# Editing a minibinder against an Immunity protein 30 domain-containing protein

The target was an Immunity protein 30 domain-containing protein from Gammaproteobacteria.

Target sequence: MSLVEQLKSVDRGKFKGVEHYKPSDVAPVLIALVDLDDESCNENIYNQALFAIGNNHGGTYYLAFQEALNFILISAVEGSSEVSRSCALEMLTDIHCAFVPELTQEIFHLYDKLQSDVKKEVKEFYPKLLELADLKDESQRNRKLACDLIEFIRDPEC

Starting binder sequence: MEIIKSIFSFSSKRIERLFYYIERVRELRRELKNNPGDEFTQFALKISEKRIKVIIKYIARELR

Folding the sequences together gives this model.
């Protein structure tokens, strides 16, 4: 059984008590992220997206969020506006550095593998981050955020 | 103004996570005194202590 199949098979009965996980909320909020163009909505979309993929109070992500990670990565480059790309870059930095898999008695032995897979997917984005950091048409804000994420990716303690 | 407000907003959430893990470490240390061999509590404590260090580093880089 592949790791992906294992993650899918763990979802339902073993996640009793993950009362904030609403898979139906994930796609709408990711569409809102890609289309975000209003700075006054930035904080709300940031928080809504992190609550859709995990527990944003402590900074955890659910096992089932991996599709969301790919959309967030795409948004950091192809988001429709500076605000959209900024929001995605902030979320990626949180996911890489500050977030961890949601821990339960039943699955904490999978923690290292799950976290490693998430970090690897973000690290594979590194060439795009290098391009973004030097992109003349990108905002200074987003070039700085790309540089910050590059530094965190290079940091062995992250 | 909006950029500054956005930066403070993200920093505020990261500060909230910092305090969450500070309190979580205190709770886990108390639990571990009562059950020193509990593997989940040992693991959760180690993770929580690491999170504090990483979040502080992250906040510090944001303020540069």
């Amino acid at each position: 059984m592949s790791l992906v199949e294992q993650l899918k098979s763990v979802d339902r009965g073993k996640f009793k008590g993950v009362e904030h996980y609403k898979p139906s909320d994930v796609a709408p909020v990711l569409i809102a992220l890609v289309d975000l163009d209003d700075e006054s909505c930035n904080e709300n979309i940031y928080n809504q997206a992190l609550f859709a993929i995990g527990n944003n109070h402590g900074g955890t992500y659910y096992l089932a969020f991996q599709e969301a990670l790919n959309f967030i990565l795409i948004s950091a480059v192809e988001g429709s506006s500076e605000v959209s790309r900024s929001c995605a870059l902030e979320m990626l930095t949180d996911i890489h550095c500050a977030f961890v898999p949601e821990l339960t008695q039943e699955i904490f032995h999978l923690y290292d593998k799950l976290q490693s897979d998430v970090k690897k997917e973000v690290k594979e984005f590194y060439p795009k981050l290098l391009e973004l950091a030097d992109l003349k048409d990108e905002s200074q804000r987003n070039r700085k955020l790309a540089c910050d994420l590059i530094e965190f990716i290079r940091d062995p303690e992250c | 103004m909006e950029i500054i407000k956005s930066i403070f907003s993200f920093s505020s959430k990261r500060i909230e996570r910092l305090f969450y893990y500070i309190e979580r470490v205190r709770e886990l240390r108390r639990e571990l005194k009562n059950n020193p061999g509990d593997e989940f509590t040992q693991f959760a404590l180690k993770i929580s202590e690491k999170r504090i260090k990483v979040i502080i580093k992250y906040i510090a880089r944001e303020l540069r």

All structures and binding effects described here were predicted by computation, and none was measured in a laboratory.

## K57L

The K57L edit was predicted to destabilize the complex severely. Lys57, on the binder's second helix, had formed a salt bridge with the target's Asp155. Leucine cannot supply that positive charge, which may explain the loss, although the candidate could not be placed reliably on the target. The starting design remained the baseline.

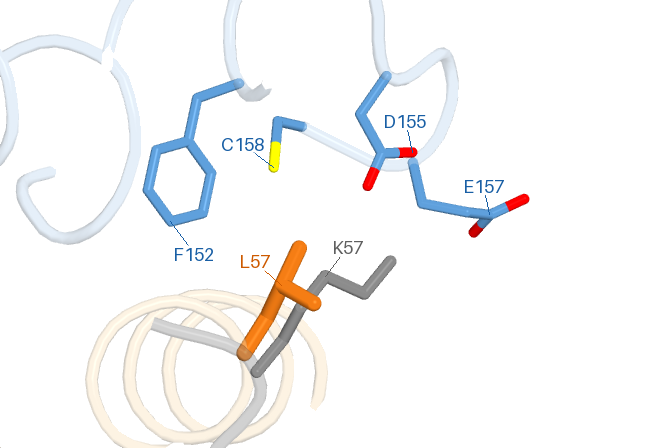
K57L laid onto the baseline's pose near target Phe152, Asp155 and Glu157, with the old side chain gray, the new one orange and target residues blue. Each close-up shows one of several predicted models, with close polar atoms joined by dashes; the text counts only contacts that most of the models share.

## Y58I

With Y58I, the binder was predicted to bind much more tightly. Tyr58, in the second helix, had rested against target Thr93, Asp94 and Phe152. Isoleucine kept Thr93 and Phe152 but touched Cys97 in place of Asp94, while the binder's Val54 gained contact with target Ala98. A compact, branched side chain probably fitted this largely nonpolar patch better than a bulky ring. This candidate became the baseline.

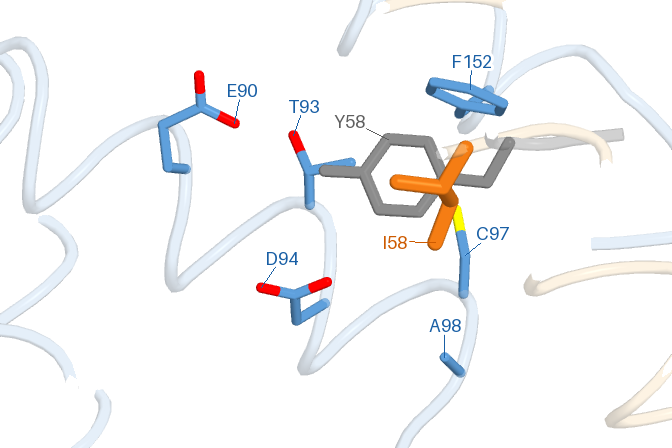
Y58I among target Thr93, Asp94, Cys97 and Phe152.

## R17K

R17K was predicted to diminish binding sharply. From the first helix, Arg17 had hydrogen-bonded to target Tyr46 and Asn56, lain against Gly58 and Phe99, and paired with Asp94. Lysine retained Asn56 and Phe99 but lost Tyr46 and the salt bridge, and the binder's Phe10 also lost its contacts. Charge alone was evidently insufficient; the site seemed to need arginine's reach and its broad, hydrogen-bonding guanidinium group.

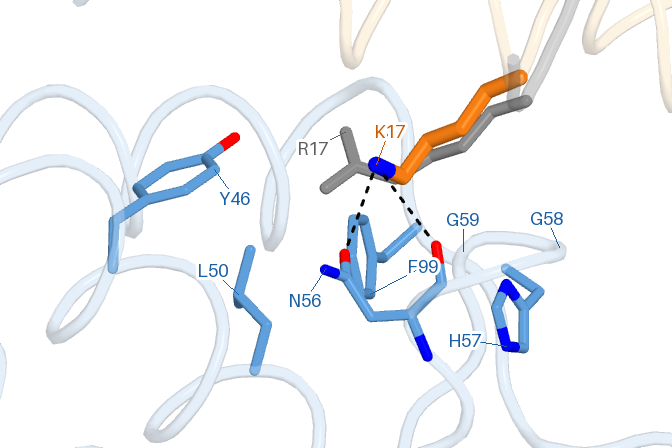
R17K with target Tyr46, Asn56, Gly58 and Phe99.

## S6N

The S6N candidate was predicted to bind about as tightly as the baseline. Ser6, early in the first helix, had only grazed target Glu39, Asn42 and Arg141, and asparagine made no lasting contact. There was apparently little to lose at this edge, and the edit was not kept.

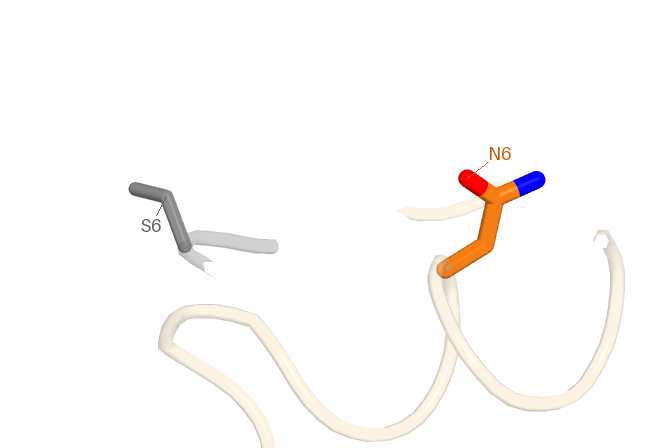
S6N, with the old binder laid onto the new pose and no target residue near enough to draw.

## R17A

For R17A, the prediction was a greatly destabilized complex. Alanine touched only target Gly58, giving up arginine's hydrogen bonds and salt bridge. The binder shifted, and its Lys13 took over the pairing with target Asp94, apparently without making up the loss. Together with the lysine result, this pointed to Arg17 as an anchor.

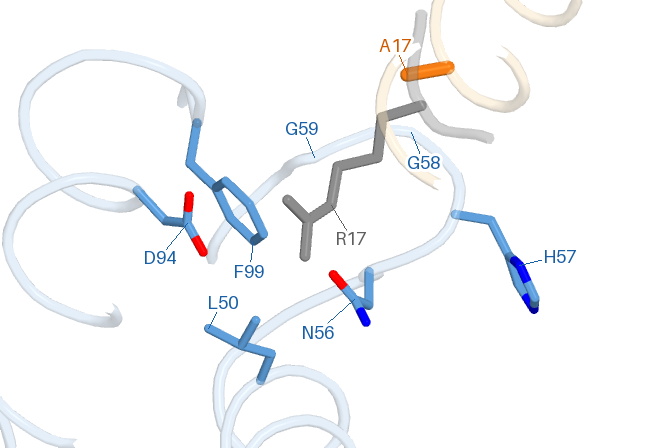
R17A near target Asn56, Gly58, Asp94 and Phe99.

## S6T

S6T was predicted to leave binding essentially unchanged. Threonine, a slightly larger relative of serine, brushed target Glu39 and Asn42 and no longer reached Arg141. Its extra methyl group found no substantial contact, and the baseline stood.

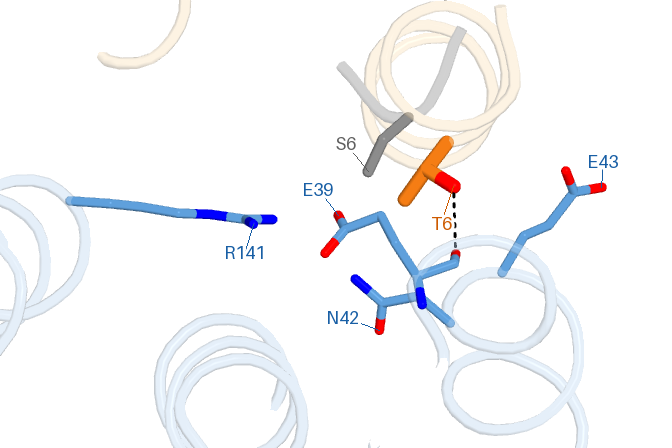
S6T beside target Glu39, Asn42 and Arg141.

## R14E and F40N

Combining R14E and F40N was predicted to make the binder bind far more weakly. Arg14, in the first helix, had formed salt bridges with target Glu90 and Asp94. Phe40, in the second, had nestled against target Thr104, Gln105 and Phe108. Glutamate would face like charges and asparagine would remove aromatic packing, so either edit could have been responsible. No dependable bound structure emerged.

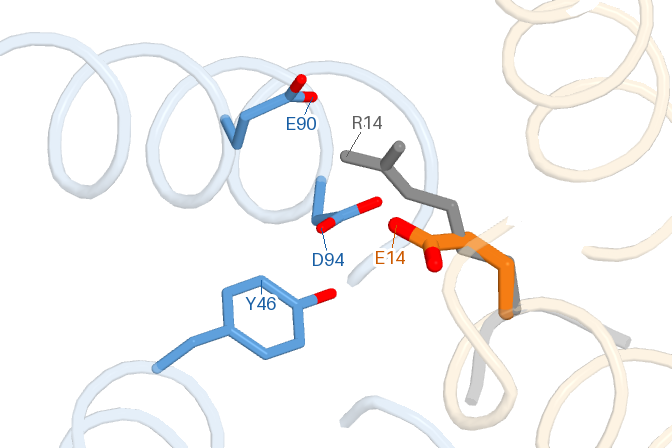
R14E laid onto the baseline's pose near target Tyr46, Glu90 and Asp94.

## S9R

S9R was predicted neither to boost nor to diminish binding appreciably. Ser9, in the first helix, had hydrogen-bonded to target Glu43. Arginine instead paired with target Glu39 but also approached the positive Arg141. Attraction and repulsion may have cancelled, or an exposed salt bridge may simply have been worth little. Serine stayed.

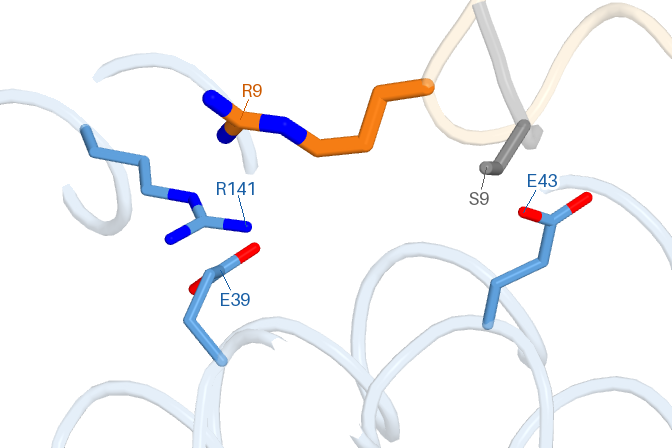
S9R with target Glu39, Glu43 and Arg141.

## F43K

The complex was predicted to be about equally stable with F43K. Phe43, in the second helix, had leaned on target Leu103, Phe108 and Tyr111. Lysine preserved those contacts, presumably through its hydrocarbon stem, and added a salt bridge to target Asp112. The ring appeared replaceable, but the edit offered no clear gain and was dropped.

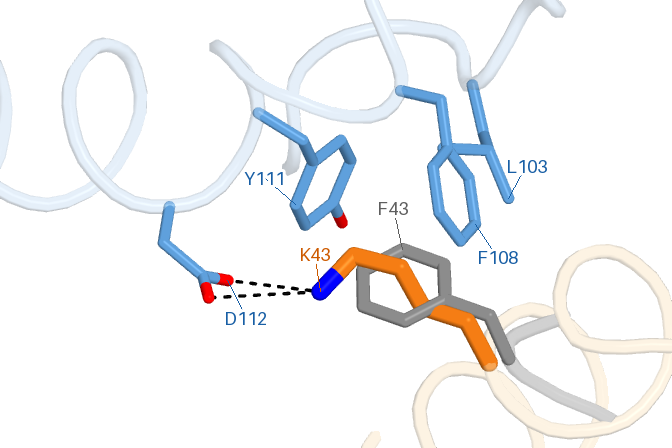
F43K against target Leu103, Phe108, Tyr111 and Asp112.

## S9R and R51Q

Together, S9R and R51Q had little predicted effect on binding. Arg9 again exchanged serine's bond to target Glu43 for a salt bridge with Glu39. In the second helix, Gln51 kept arginine's contact with target Val100 and added packing and a hydrogen bond to the Ala98 backbone. Position 51 seemed not to require a charge in this setting, and neither edit was retained.

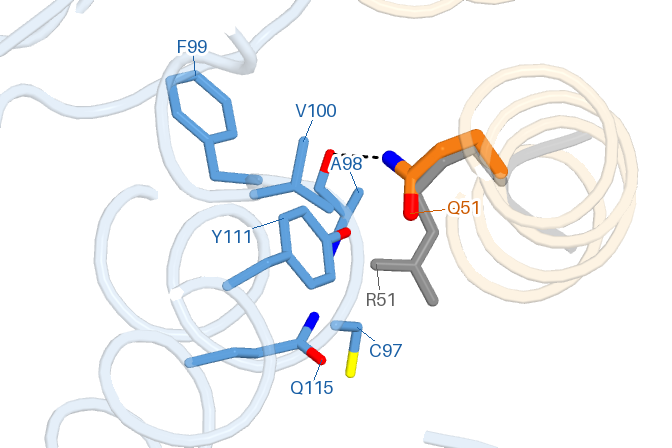
R51Q beside target Ala98, Phe99 and Val100.

## S9F and E62T

The candidate carrying S9F and E62T was predicted to bind more tightly. Phe9 traded serine's hydrogen bond for packing across target Glu43, Tyr46 and Asn47. Near the end of the second helix, Glu62 had sat close to the similarly charged target Glu90. Thr62 removed that repulsion, touched target Phe152 and made a backbone hydrogen bond with Lys144. Broader packing and charge relief were both plausible causes, but neither edit was tested alone. Both entered the baseline.

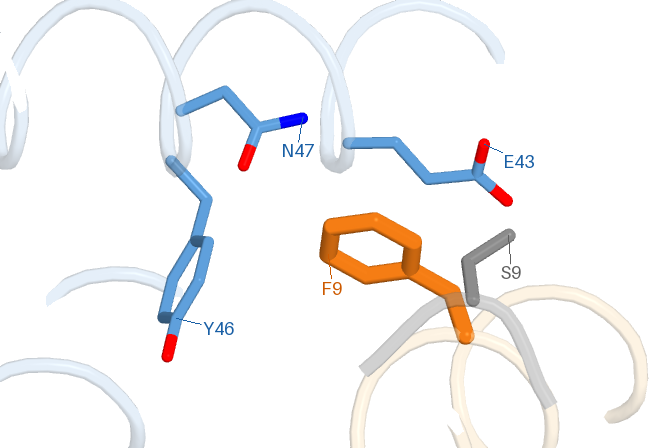
S9F alongside target Glu43, Tyr46 and Asn47.

## S48A

S48A was predicted to make no real difference to the stability of the complex. Neither serine nor alanine at this second-helix position held a contact with the target. The binder's Arg51 swapped hydrogen bonds to the backbone of target Gly58 and Gly59 for one to Cys97, with no evident benefit, and the baseline was kept.

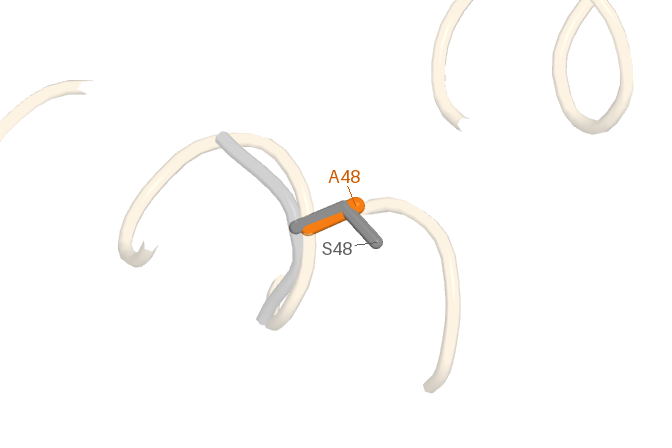
S48A, with no target residue close enough to be shown.

## S6Y and F10H

Pairing S6Y with F10H was predicted to diminish binding. In this baseline, Ser6 had hydrogen-bonded to target Glu39; tyrosine instead lay against Glu39 and Arg141. His10, also in the first helix, kept phenylalanine's contacts with target Tyr46 and Glu90 but lost Asn42. The binder's Glu2 and Ile3 lost contacts too, suggesting a disturbed helix tip, though this candidate could not separate the edits.

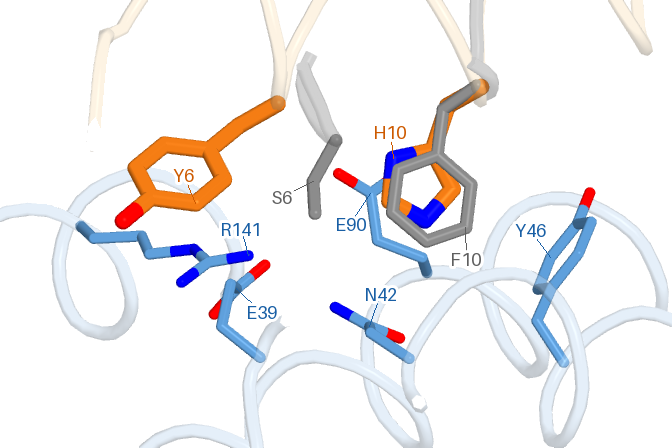
S6Y and F10H with target Glu39, Asn42, Tyr46, Glu90 and Arg141.

## S6Y

On its own, S6Y was predicted to destabilize the complex. Tyrosine gave up the hydrogen bond to target Glu39 and packed against Asn42, Ser86 and Arg141. Meanwhile, the binder's Phe9 lost target Asn47 and its Phe10 lost target Asn42. Since asparagine and threonine had been tolerated on the earlier baseline, the likely problem was bulk that displaced neighboring side chains.

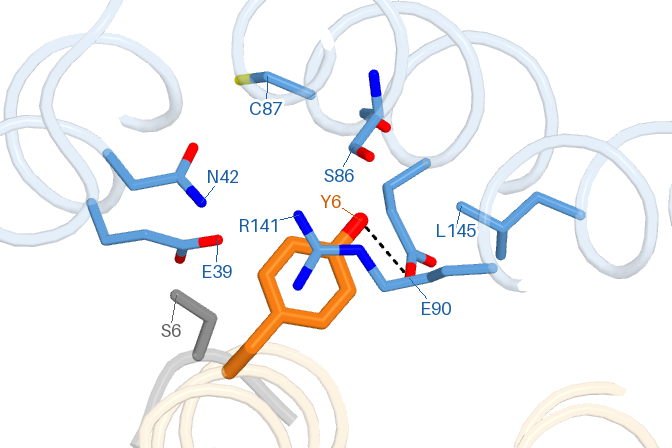
S6Y among target Glu39, Asn42, Ser86 and Arg141.

## V54N

With V54N, predicted binding stayed close to that of the baseline. Val54, in the second helix, had touched target Cys97. Asparagine maintained this contact and hydrogen-bonded to the backbones of target Cys97 and Glu157, but the binder's Arg64 lost its salt bridge to target Glu151. Gains and losses may have balanced, and valine was retained.

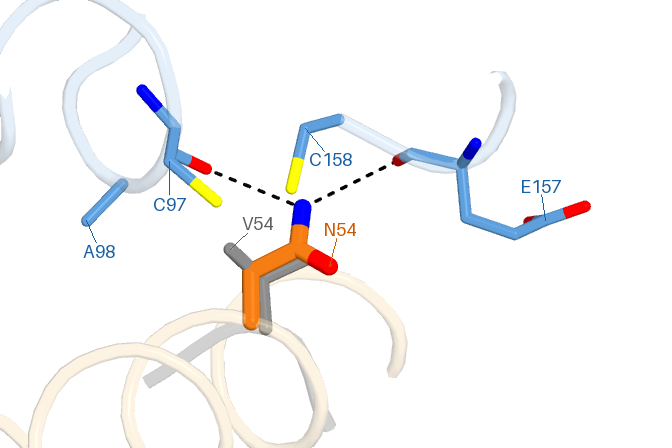
V54N near target Cys97, Ala98 and Glu157.

## F10H and R61K

A binder with F10H and R61K was predicted to bind more weakly. His10 again lacked the contact with target Asn42. In the second helix, Arg61 had rested on target Phe152; lysine kept that contact, reached Asp148 and formed a salt bridge with Glu151. The binder's Ile58 lost target Ala98. The more polar histidine may have packed less well, but it was never tested alone, so the cause remained uncertain.

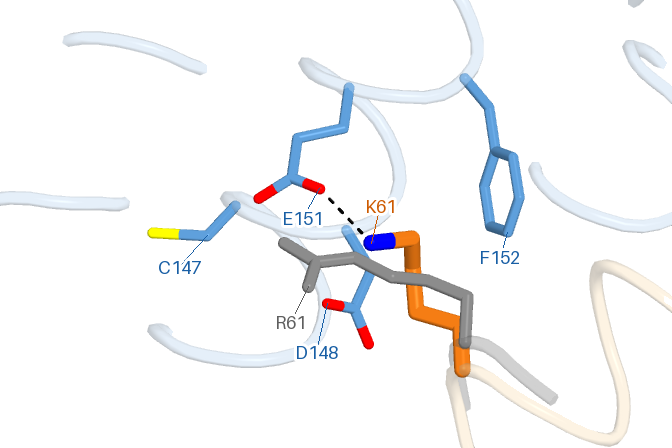
R61K with target Asp148, Glu151 and Phe152.

## F43K and K50N

F43K with K50N was predicted to bind much as the baseline did. Lys43 again kept the packing against target Leu103, Phe108 and Tyr111 and paired with Asp112. Further along the second helix, Lys50 had only skimmed target Glu157, and asparagine made no persistent contact. Both positions appeared tolerant, and neither edit was carried forward.

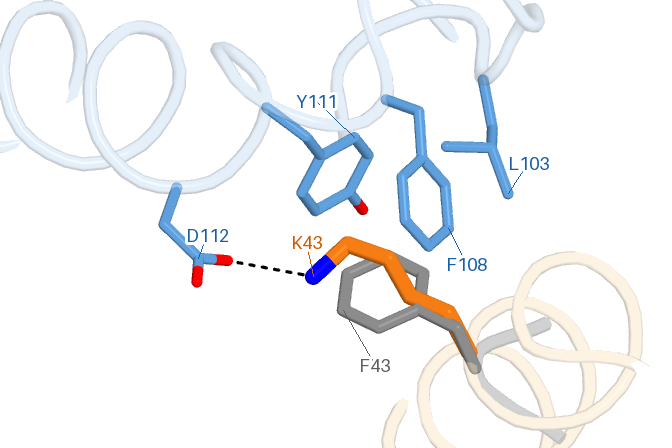
F43K beside target Leu103, Phe108, Tyr111 and Asp112.

## The final design

The best design carried S9F, Y58I and E62T. It was predicted to bind much more tightly than the starting design, and its interface was modelled with confidence.

Final binder sequence: MEIIKSIFFFSSKRIERLFYYIERVRELRRELKNNPGDEFTQFALKISEKRIKVIIKIIARTLR

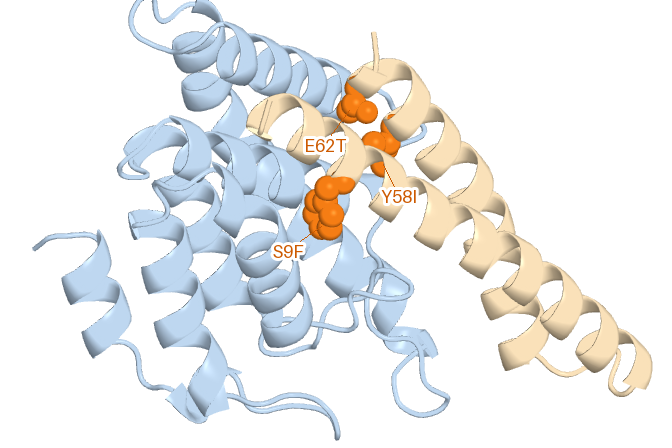
The final complex, with the target pale blue, the binder pale orange and the side chains that differ from the start as orange spheres.

## What this target wants from a binder

The predictions favored arginine at binder position 17, linking target Tyr46, Asn56 and Asp94, and lysine at 57, facing target Asp155. They also favored compact, nonpolar isoleucine at 58, against target Cys97, Ala98 and Phe152. Phenylalanine at 9 and uncharged threonine at 62 were favored as a pair.

Other binder residues were worth preserving on less direct evidence, having been changed only in combinations: Arg14 opposite target Glu90 and Asp94, Phe10 against target Tyr46, Phe40 against target Phe108, and Arg61 against target Phe152.

The predictions argued against shortening Arg17, even to lysine, replacing Lys57 with leucine, or putting bulky tyrosine at position 6. They also suggested, less firmly, keeping acidic side chains away from target Glu90 and Asp94. Binder positions 43, 48, 50, 51 and 54 tolerated the edits tried, but new salt bridges or hydrogen bonds at positions 43, 51 and 54 brought no clear predicted gain.